Antibody mutations against a blue copper protein

The target is a blue (type 1) copper domain-containing protein from Chloroflexota: MQEVSTDISRFTFEILDVPIGTTVTWTNRDGAPHTTTSGKPPNHTTGVWASGTLNLGDTFSITLDTAGEYSYFCEIHPGMTAKITVSGGG

The starting antibody Fv, numbered sequentially along each chain, is: VH: QVQLVQSGSELKKPGASVKVSCKASGYTFTDHGINWVRQAPGQGLEWMGWIYAKYDEATYAQGFTGRFVFSLDTSVSTAYLQISSLKAEDTAVYYCARENVEESPSGSTSVGMDVWGQGTTVTVSS VL: DIQMTQSPSTLSASVGDRVTITCRASQSIRDKLAWYQQKPGKAPKLLIYKASTLQSGVPSRFSGSGSGTEFTLTISSLQPDDFATYYCQQLLADPHTFGQGTKLEIK

A model of the two together, with the target as the first chain:
């Protein structure tokens, strides 16, 4: 299974394109706290994942087994948004 | 055209306070962070922290979490560094510098401090 | 905190020499490294970011290389204007620490 590390840095998320079954791990590199939460700001969460508060150096991981496009955002800083595209499954 | 202009040098006694200003021009102030960097006489550069104008949110390096306060006035595109309870060891040049970010298809990457103020010398002496 | 160690602390060289300055991180910072030049009495100037990308307006005799924990700044043919102090800075994680500096002096 593929593992992908991604940084939360300078109030910015990365946009990811990964195959089905990938485990994605976020690391917060900012001194400011952040979350990674599936959905769209300000409060439209999808429930696929929610890290809760990540302080500097904290990590959160999830394995994405279903193809699709997953928007995500920071609940503390809703202007921080990104997307993971999960592709594959024939 | 992008420019950061800092306030003039300050001579202070121990226990006083100082507020250094850093006026930005030539860019959209709320799109960038402002870093503060200290350089004591004869010493290297020391990152003090930064403030991101978009969220008015400051991060301080350890050692700068007490007497040092970063703030903004976005109506005049100005960042401030306030140092309270000044000590002799606070004698240094204080720089402000714009954080820049490079956009790419996979996201954004910090490209460091591309524009610097001229520096403000703060001297703390009895 | 990620520690950044530069070597050498001081380097003496002549105009026309090829000069290499090394920066070492205490843990991997991937390519999140910048190099700065500072002349006495002046603010630092950004030379290189993302380890190897030359900032606009910087002469092509400057180059950077490395990733992970080991990085180098190279000046291919030293000019009089290049005598200065050089700093690396990691940009992976707060605090964005600087190296202690390398002073490049005329021989």
């Amino acid at each position: 299974m593929q593992e992908v590390s991604t940084d939360i840095s300078r109030f910015t998320f990365e946009i990811l394109d990964v195959p089905i079954g990938t485990t994605v791990t976020w690391t917060n590199r900012d001194g400011a706290p952040h979350t990674t939460t599936s959905g769209k700001p300000p409060n439209h969460t999808t429930g696929v994942w929610a890290s809760g508060t990540l302080n500097l150096g904290d990590t959160f991981s999830i394995t994405l087994d279903t193809a699709g496009e997953y928007s995500y955002f920071c609940e503390i800083h809703p202007g921080m948004t990104a997307k993971i595209t999960v592709s594959g499954g024939g | 055209q992008v420019q950061l202009v800092q306030s003039g040098s300050e001579l202070k006694k121990p226990g006083a306070s100082v507020k250094v200003s850093c006026k930005a021009s030539g860019y959209t102030f709320t799109d960038h962070g402002i870093n503060w960097v200290r350089q004591a006489p004869g010493q290297g550069l020391e990152w003090m922290g930064w403030i991101y104008a978009k969220y008015d949110e400051a991060t301080y390096a350890q050692g700068f979490t007490g007497r040092f306060v970063f703030s903004l006035d976005t109506s005049v595109s100005t960042a401030y560094l306030q140092i309270s309870s000044l000590k002799a060891e606070d004698t240094a040049v204080y720089y402000c510098a714009r954080e820049n970010v490079e956009e790419s298809p996979s996201g954004s990457t910090s490209v460091g401090m591309d524009v610097w103020g001229q520096g403000t010398t703060v001297t703390v002496s009895s | 905190d990620i520690q950044m160690t530069q070597s050498p602390s001081t380097l003496s060289a002549s105009v026309g020499d090829r000069v290499t300055i090394t920066c070492r991180a205490s843990q991997s910072i991937r390519d999140k490294l910048a190099w700065y030049q500072q002349k006495p009495g002046k603010a630092p100037k950004l030379l290189i970011y993302k380890a190897s990308t030359l900032q606009s307006g910087v002469p092509s005799r400057f180059s950077g290389s490395g990733s992970g924990t080991e990085f180098t700044l190279t000046i291919s043919s030293l000019q009089p204007d290049d005598f200065a102090t050089y700093y690396c800075q990691q940009l992976l994680a707060d605090p964005h620490t600087f190296g202690q500096g390398t002073k490049l002096e005329i021989k």

All structures and binding changes here are computed predictions, not measurements.

VH Val101, in CDR-H3, makes no steady contact with the target. Were the binder to carry V101Y, how would it fare against the starting design? Likely better, and this design becomes the current lead. Tyr101 lies against the target's Arg10 and Thr12 and hydrogen-bonds to the Arg10 backbone, probably because it spans a gap that valine cannot. VH Ser108, VH Ser110 and VL Arg30 also gain contacts, while VH Tyr55 loses a hydrogen bond and VL Asp94 a salt bridge.

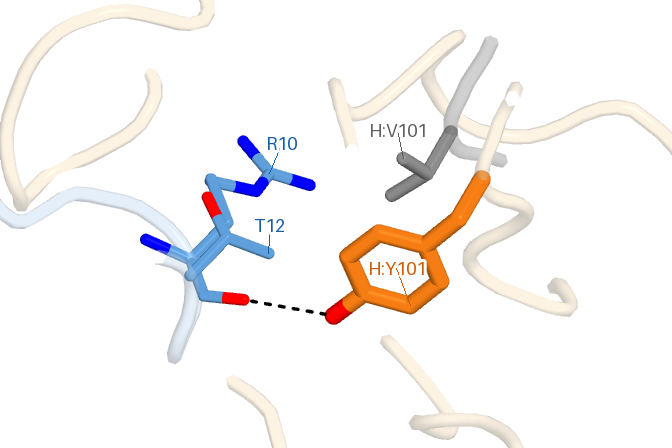
VH V101Y beside Arg10 and Thr12, with the old side chain gray, the new one orange and target residues blue. Each close-up shows one of several predicted models, with close polar atoms joined by dashes; the description keeps to bonds found in a majority of the models.

VH Thr59, in CDR-H2, grazes the target's Gly31 and Ala32. Is the binder predicted to bind better with T59K? No, far worse. The complex cannot be placed reliably, so the new contacts are unknown. A long, charged lysine may not fit so near the target loop.

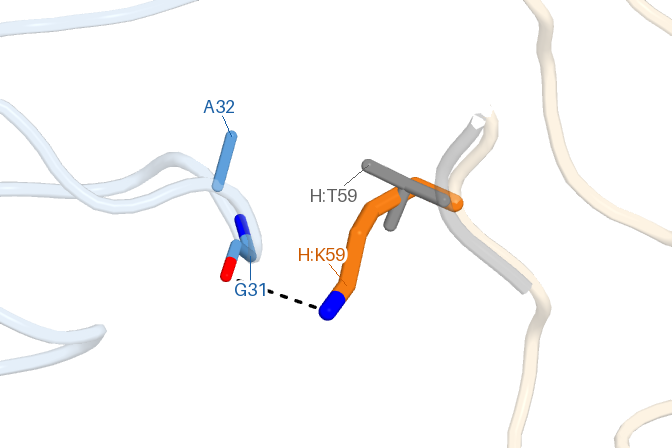
VH T59K beside the target's Gly31 and Ala32.

VH Tyr52, in CDR-H2, rests against the target's Phe11. Is predicted binding lost with Y52W? Yes, it declines sharply. Tryptophan still meets Phe11, but VH Ser106 and Ser108 lose their hydrogen bonds to the target. The larger ring may shift how the binder sits.

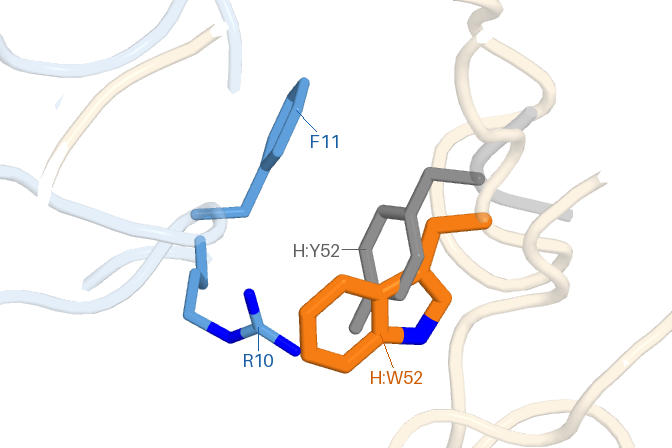
VH Y52W beside the target's Arg10 and Phe11.

VH Ser106, in CDR-H3, shares a backbone hydrogen bond with the target's Ile15. Does S106G sacrifice predicted binding strength? Yes, it does. Gly106 only brushes the target's Ile15 and Ala82, and the bond is gone. Glycine has the same backbone groups, so its extra flexibility is the likely cause.

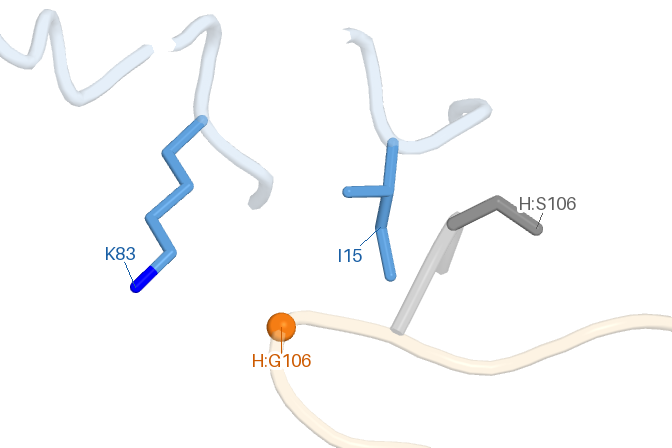
VH S106G near the target's Ile15 and Lys83, with the old binder laid onto the new pose.

VH Tyr52 contacts the target's Phe11 in the current lead. How would a design carrying Y52R compare? Likely far worse. Arginine also reaches Phe11, so the contacts alone do not explain the drop. Together with the tryptophan result, this suggests that the site needs tyrosine's size and shape.

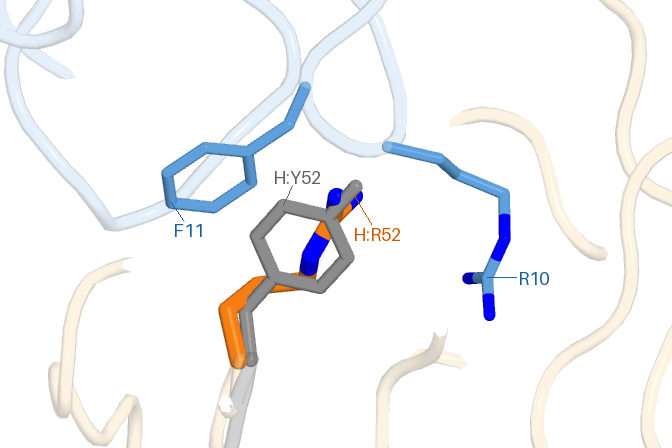
VH Y52R beside the target's Arg10 and Phe11.

VH Ser110, in CDR-H3, sits against the target's Arg10. Does S110Q improve predicted binding? No, it is much worse. Glutamine keeps the Arg10 contact, but VH Tyr101 and Ser108 both lose hold of the target's Thr12. The longer side chain probably crowds the loop out of position.

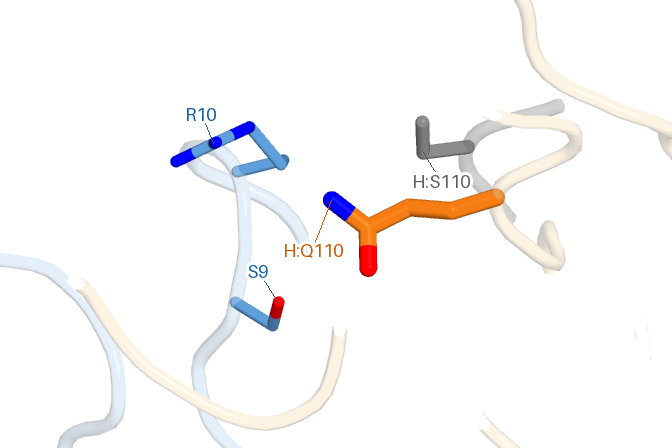
VH S110Q beside the target's Ser9 and Arg10.

VL Asp94, in CDR-L3, hydrogen-bonds to the backbone of the target's Arg29 and Gly31 and lies against Gly31 and the like-charged Asp30. Is binding expected to be lost with D94N? Yes, it falls steeply, and no dependable binding mode emerges. Asparagine is nearly the same size, so the negative charge probably matters despite Asp30, perhaps because the target's Arg10 and Arg29 are close.

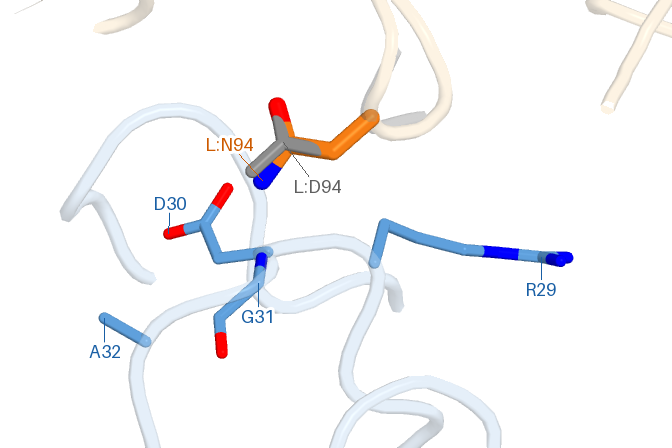
VL D94N near the target's Arg29, Asp30, Gly31 and Ala32, with the variant laid onto the earlier design's pose.

VL Leu92, in CDR-L3, contacts the target's Asp7 and Arg29, and its backbone hydrogen-bonds to Ser9. Does L92E cost predicted strength? Yes, a great deal, and the modelled placement becomes uncertain. Glutamate could in principle pair with Arg29, but it gives up a nonpolar surface and may be repelled by Asp7.

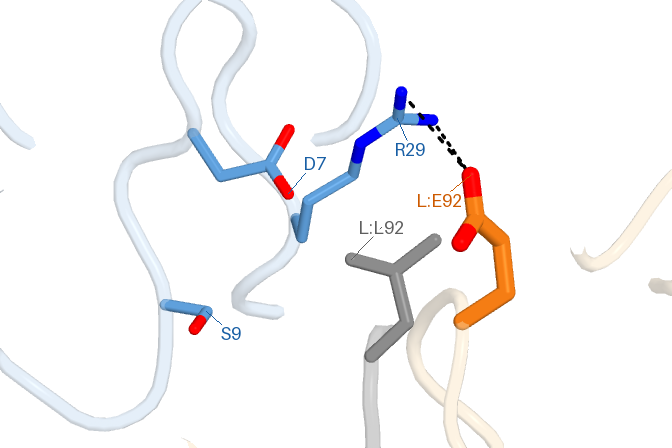
VL L92E beside the target's Asp7, Ser9 and Arg29.

VL Arg30, in CDR-L1, forms salt bridges with the target's Asp7 and Glu14. Were the binder to carry R30Q, how would it fare against the current lead? Likely worse. Glutamine keeps only a hydrogen bond to Asp7, and contacts elsewhere are both gained and lost. This acidic pair appears to prefer a positive partner.

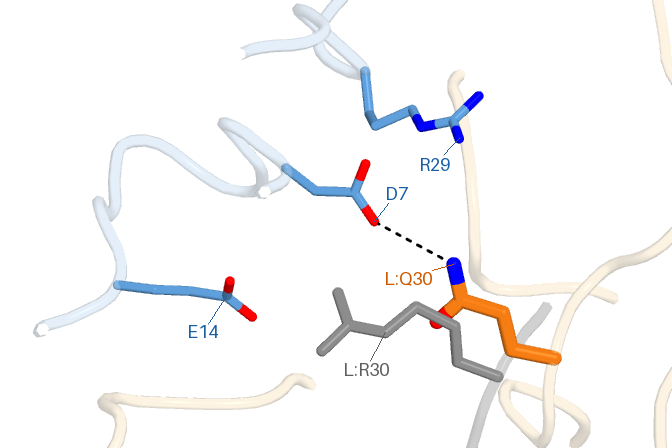
VL R30Q beside the target's Asp7, Glu14 and Arg29.

VH Ser108, in CDR-H3, leans on the target's Thr12 and hydrogen-bonds to it through its own backbone. Is the binder predicted to bind better with S108G? No, worse. Glycine hardly reaches Thr12, and VH Tyr101 and Ser106 lose their hydrogen bonds to the target. As at VH position 106, glycine may loosen the loop.

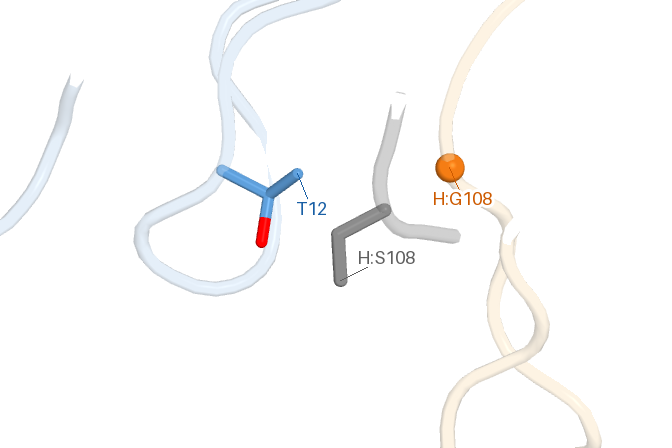
VH S108G beside the target's Thr12.

VH Val111, in CDR-H3, has no lasting contact with the target. Is predicted binding lost with V111L? Yes, it declines. Leucine makes no steady contact either, yet VH Tyr101 and Ser106 lose their hydrogen bonds, though VH Tyr55 gains one. Valine may support the loop's shape from behind the interface.

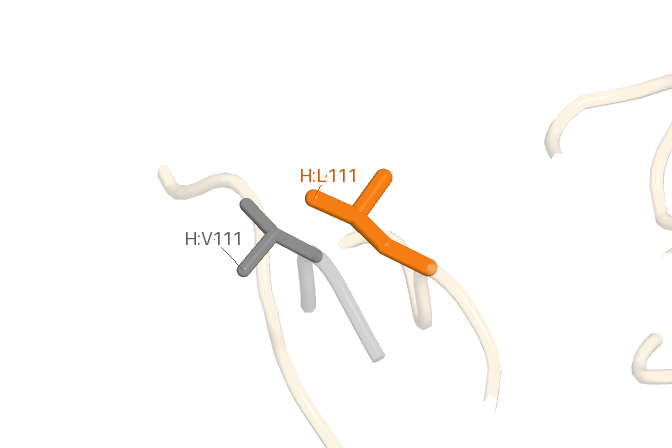
VH V111L, with no target residue close enough to be drawn.

VL Leu91, in CDR-L3, lightly touches the target's Ser9 and Arg10. Does L91I sacrifice predicted strength? No, strength improves, and the mutation joins VH V101Y in the current lead. Isoleucine only skims Ser9, so the contacts do not account for the gain. Its branching near the backbone might steady the loop.

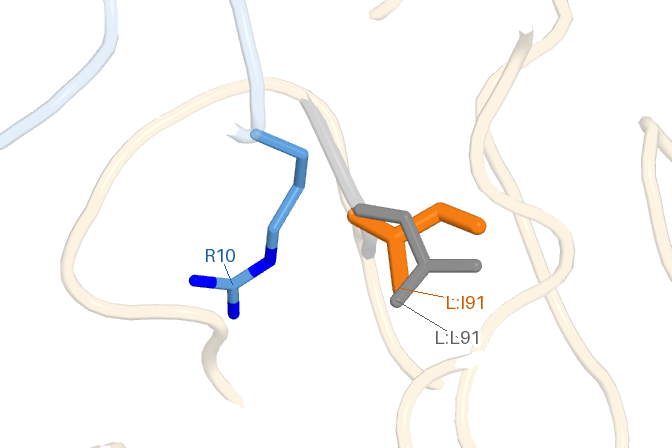
VL L91I beside the target's Arg10.

VL His96, in CDR-L3, lies against the target's Arg10 and hydrogen-bonds to it. How would a design with H96L fare against the current lead? Likely better, so this mutation is also kept. Leucine retains the contact without the hydrogen bond, and VH Glu99 no longer presses against Arg10 but still forms a salt bridge with it. With polar partners available elsewhere, the arginine may be better served here by a nonpolar wall.

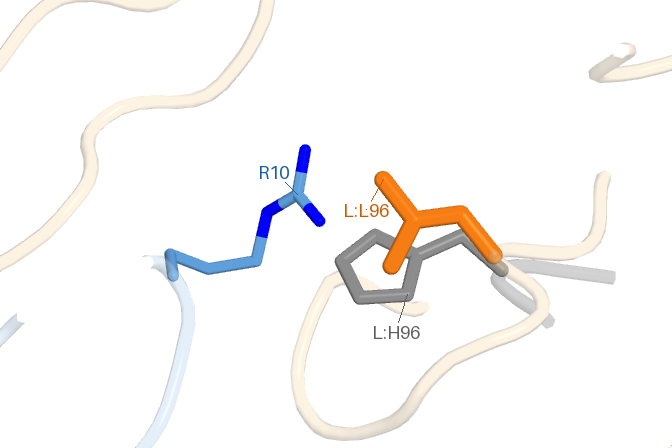
VL H96L beside the target's Arg10.

VH Tyr55, in CDR-H2, contacts the target's Phe11 and His77 and hydrogen-bonds to the Gly79 backbone. Does Y55F give better predicted binding? No, about the same, and the current lead keeps tyrosine. Phenylalanine preserves both ring contacts without the hydrogen bond, which suggests that the hydroxyl adds little.

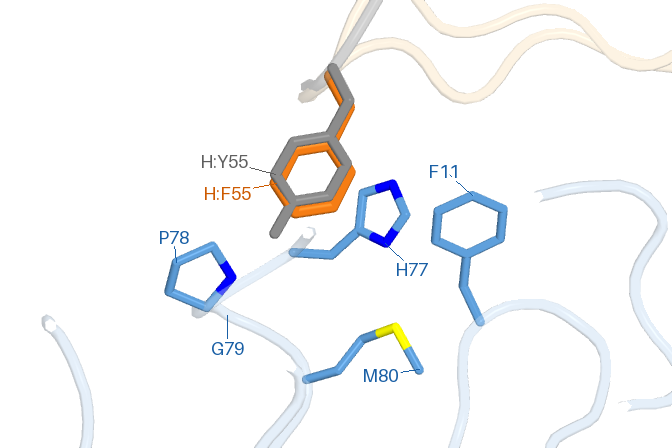
VH Y55F beside the target's Phe11, His77, Pro78, Gly79 and Met80.

In the current lead, VL Asp94 has a salt bridge to the target's Arg10 along with its contacts from Arg29 to Gly31. Is predicted binding lost with D94Y? Yes, by a wide margin. Tyrosine touches only Arg10, and VH Asn35, Glu57 and Ser106 lose hydrogen bonds despite some new packing elsewhere. As with asparagine, the missing charge is a likely cause, and bulk may add to it.

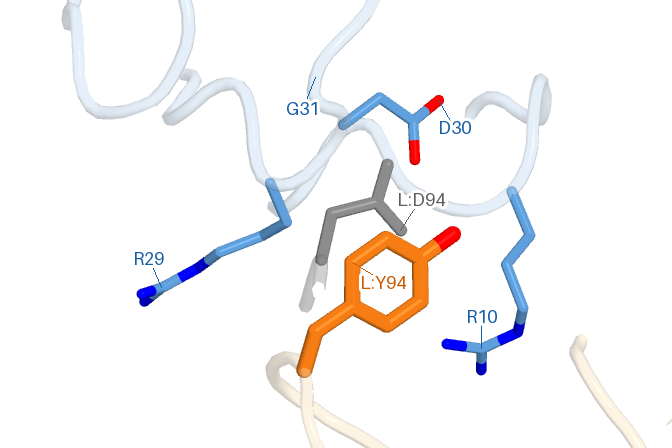
VL D94Y beside the target's Arg10, Arg29, Asp30 and Gly31.

The best design carries VH V101Y + VL L91I + VL H96L and is predicted to bind far better than the start, with a confidently modelled interface: VH: QVQLVQSGSELKKPGASVKVSCKASGYTFTDHGINWVRQAPGQGLEWMGWIYAKYDEATYAQGFTGRFVFSLDTSVSTAYLQISSLKAEDTAVYYCARENYEESPSGSTSVGMDVWGQGTTVTVSS VL: DIQMTQSPSTLSASVGDRVTITCRASQSIRDKLAWYQQKPGKAPKLLIYKASTLQSGVPSRFSGSGSGTEFTLTISSLQPDDFATYYCQQILADPLTFGQGTKLEIK

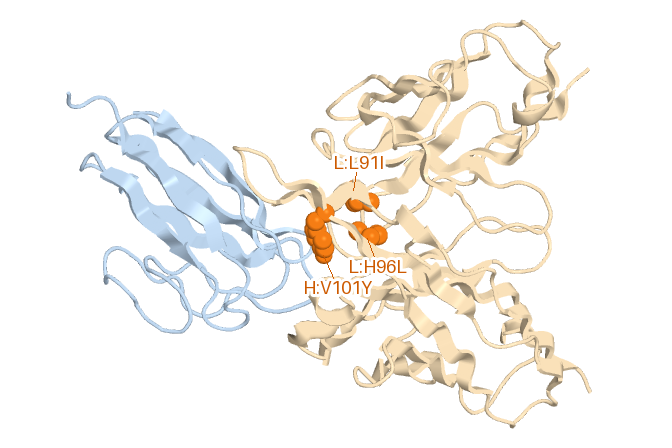
The whole final complex, with the target pale blue, the binder pale orange and the side chains that differ from the start as orange spheres.

The predictions favor a binder that surrounds the target's Arg10, with salt bridges from VH Glu99 and VL Asp94, a hydrogen bond from VH Asn35, and close packing from VH Trp50, VH Tyr101 and VL Leu96. Just beside it, isoleucine is preferred to leucine at VL 91. The target's Phe11 and His77 suit aromatic partners, with tyrosine at VH 52 and either tyrosine or phenylalanine at VH 55. Its Asp7 and Glu14 favor a positive charge at VL 30, while its Arg29 to Gly31 loop favors leucine at VL 92 and aspartate at VL 94.

The predictions also favor keeping the CDR-H3 shape that reaches the target's Thr12 and Ile15, with serines at VH 106, 108 and 110 and valine at VH 111. They argue against glycine at VH 106 or 108, larger side chains at VH 52, 59, 110 or 111, an acid at VL 92, and removing the charge at VL 30 or 94.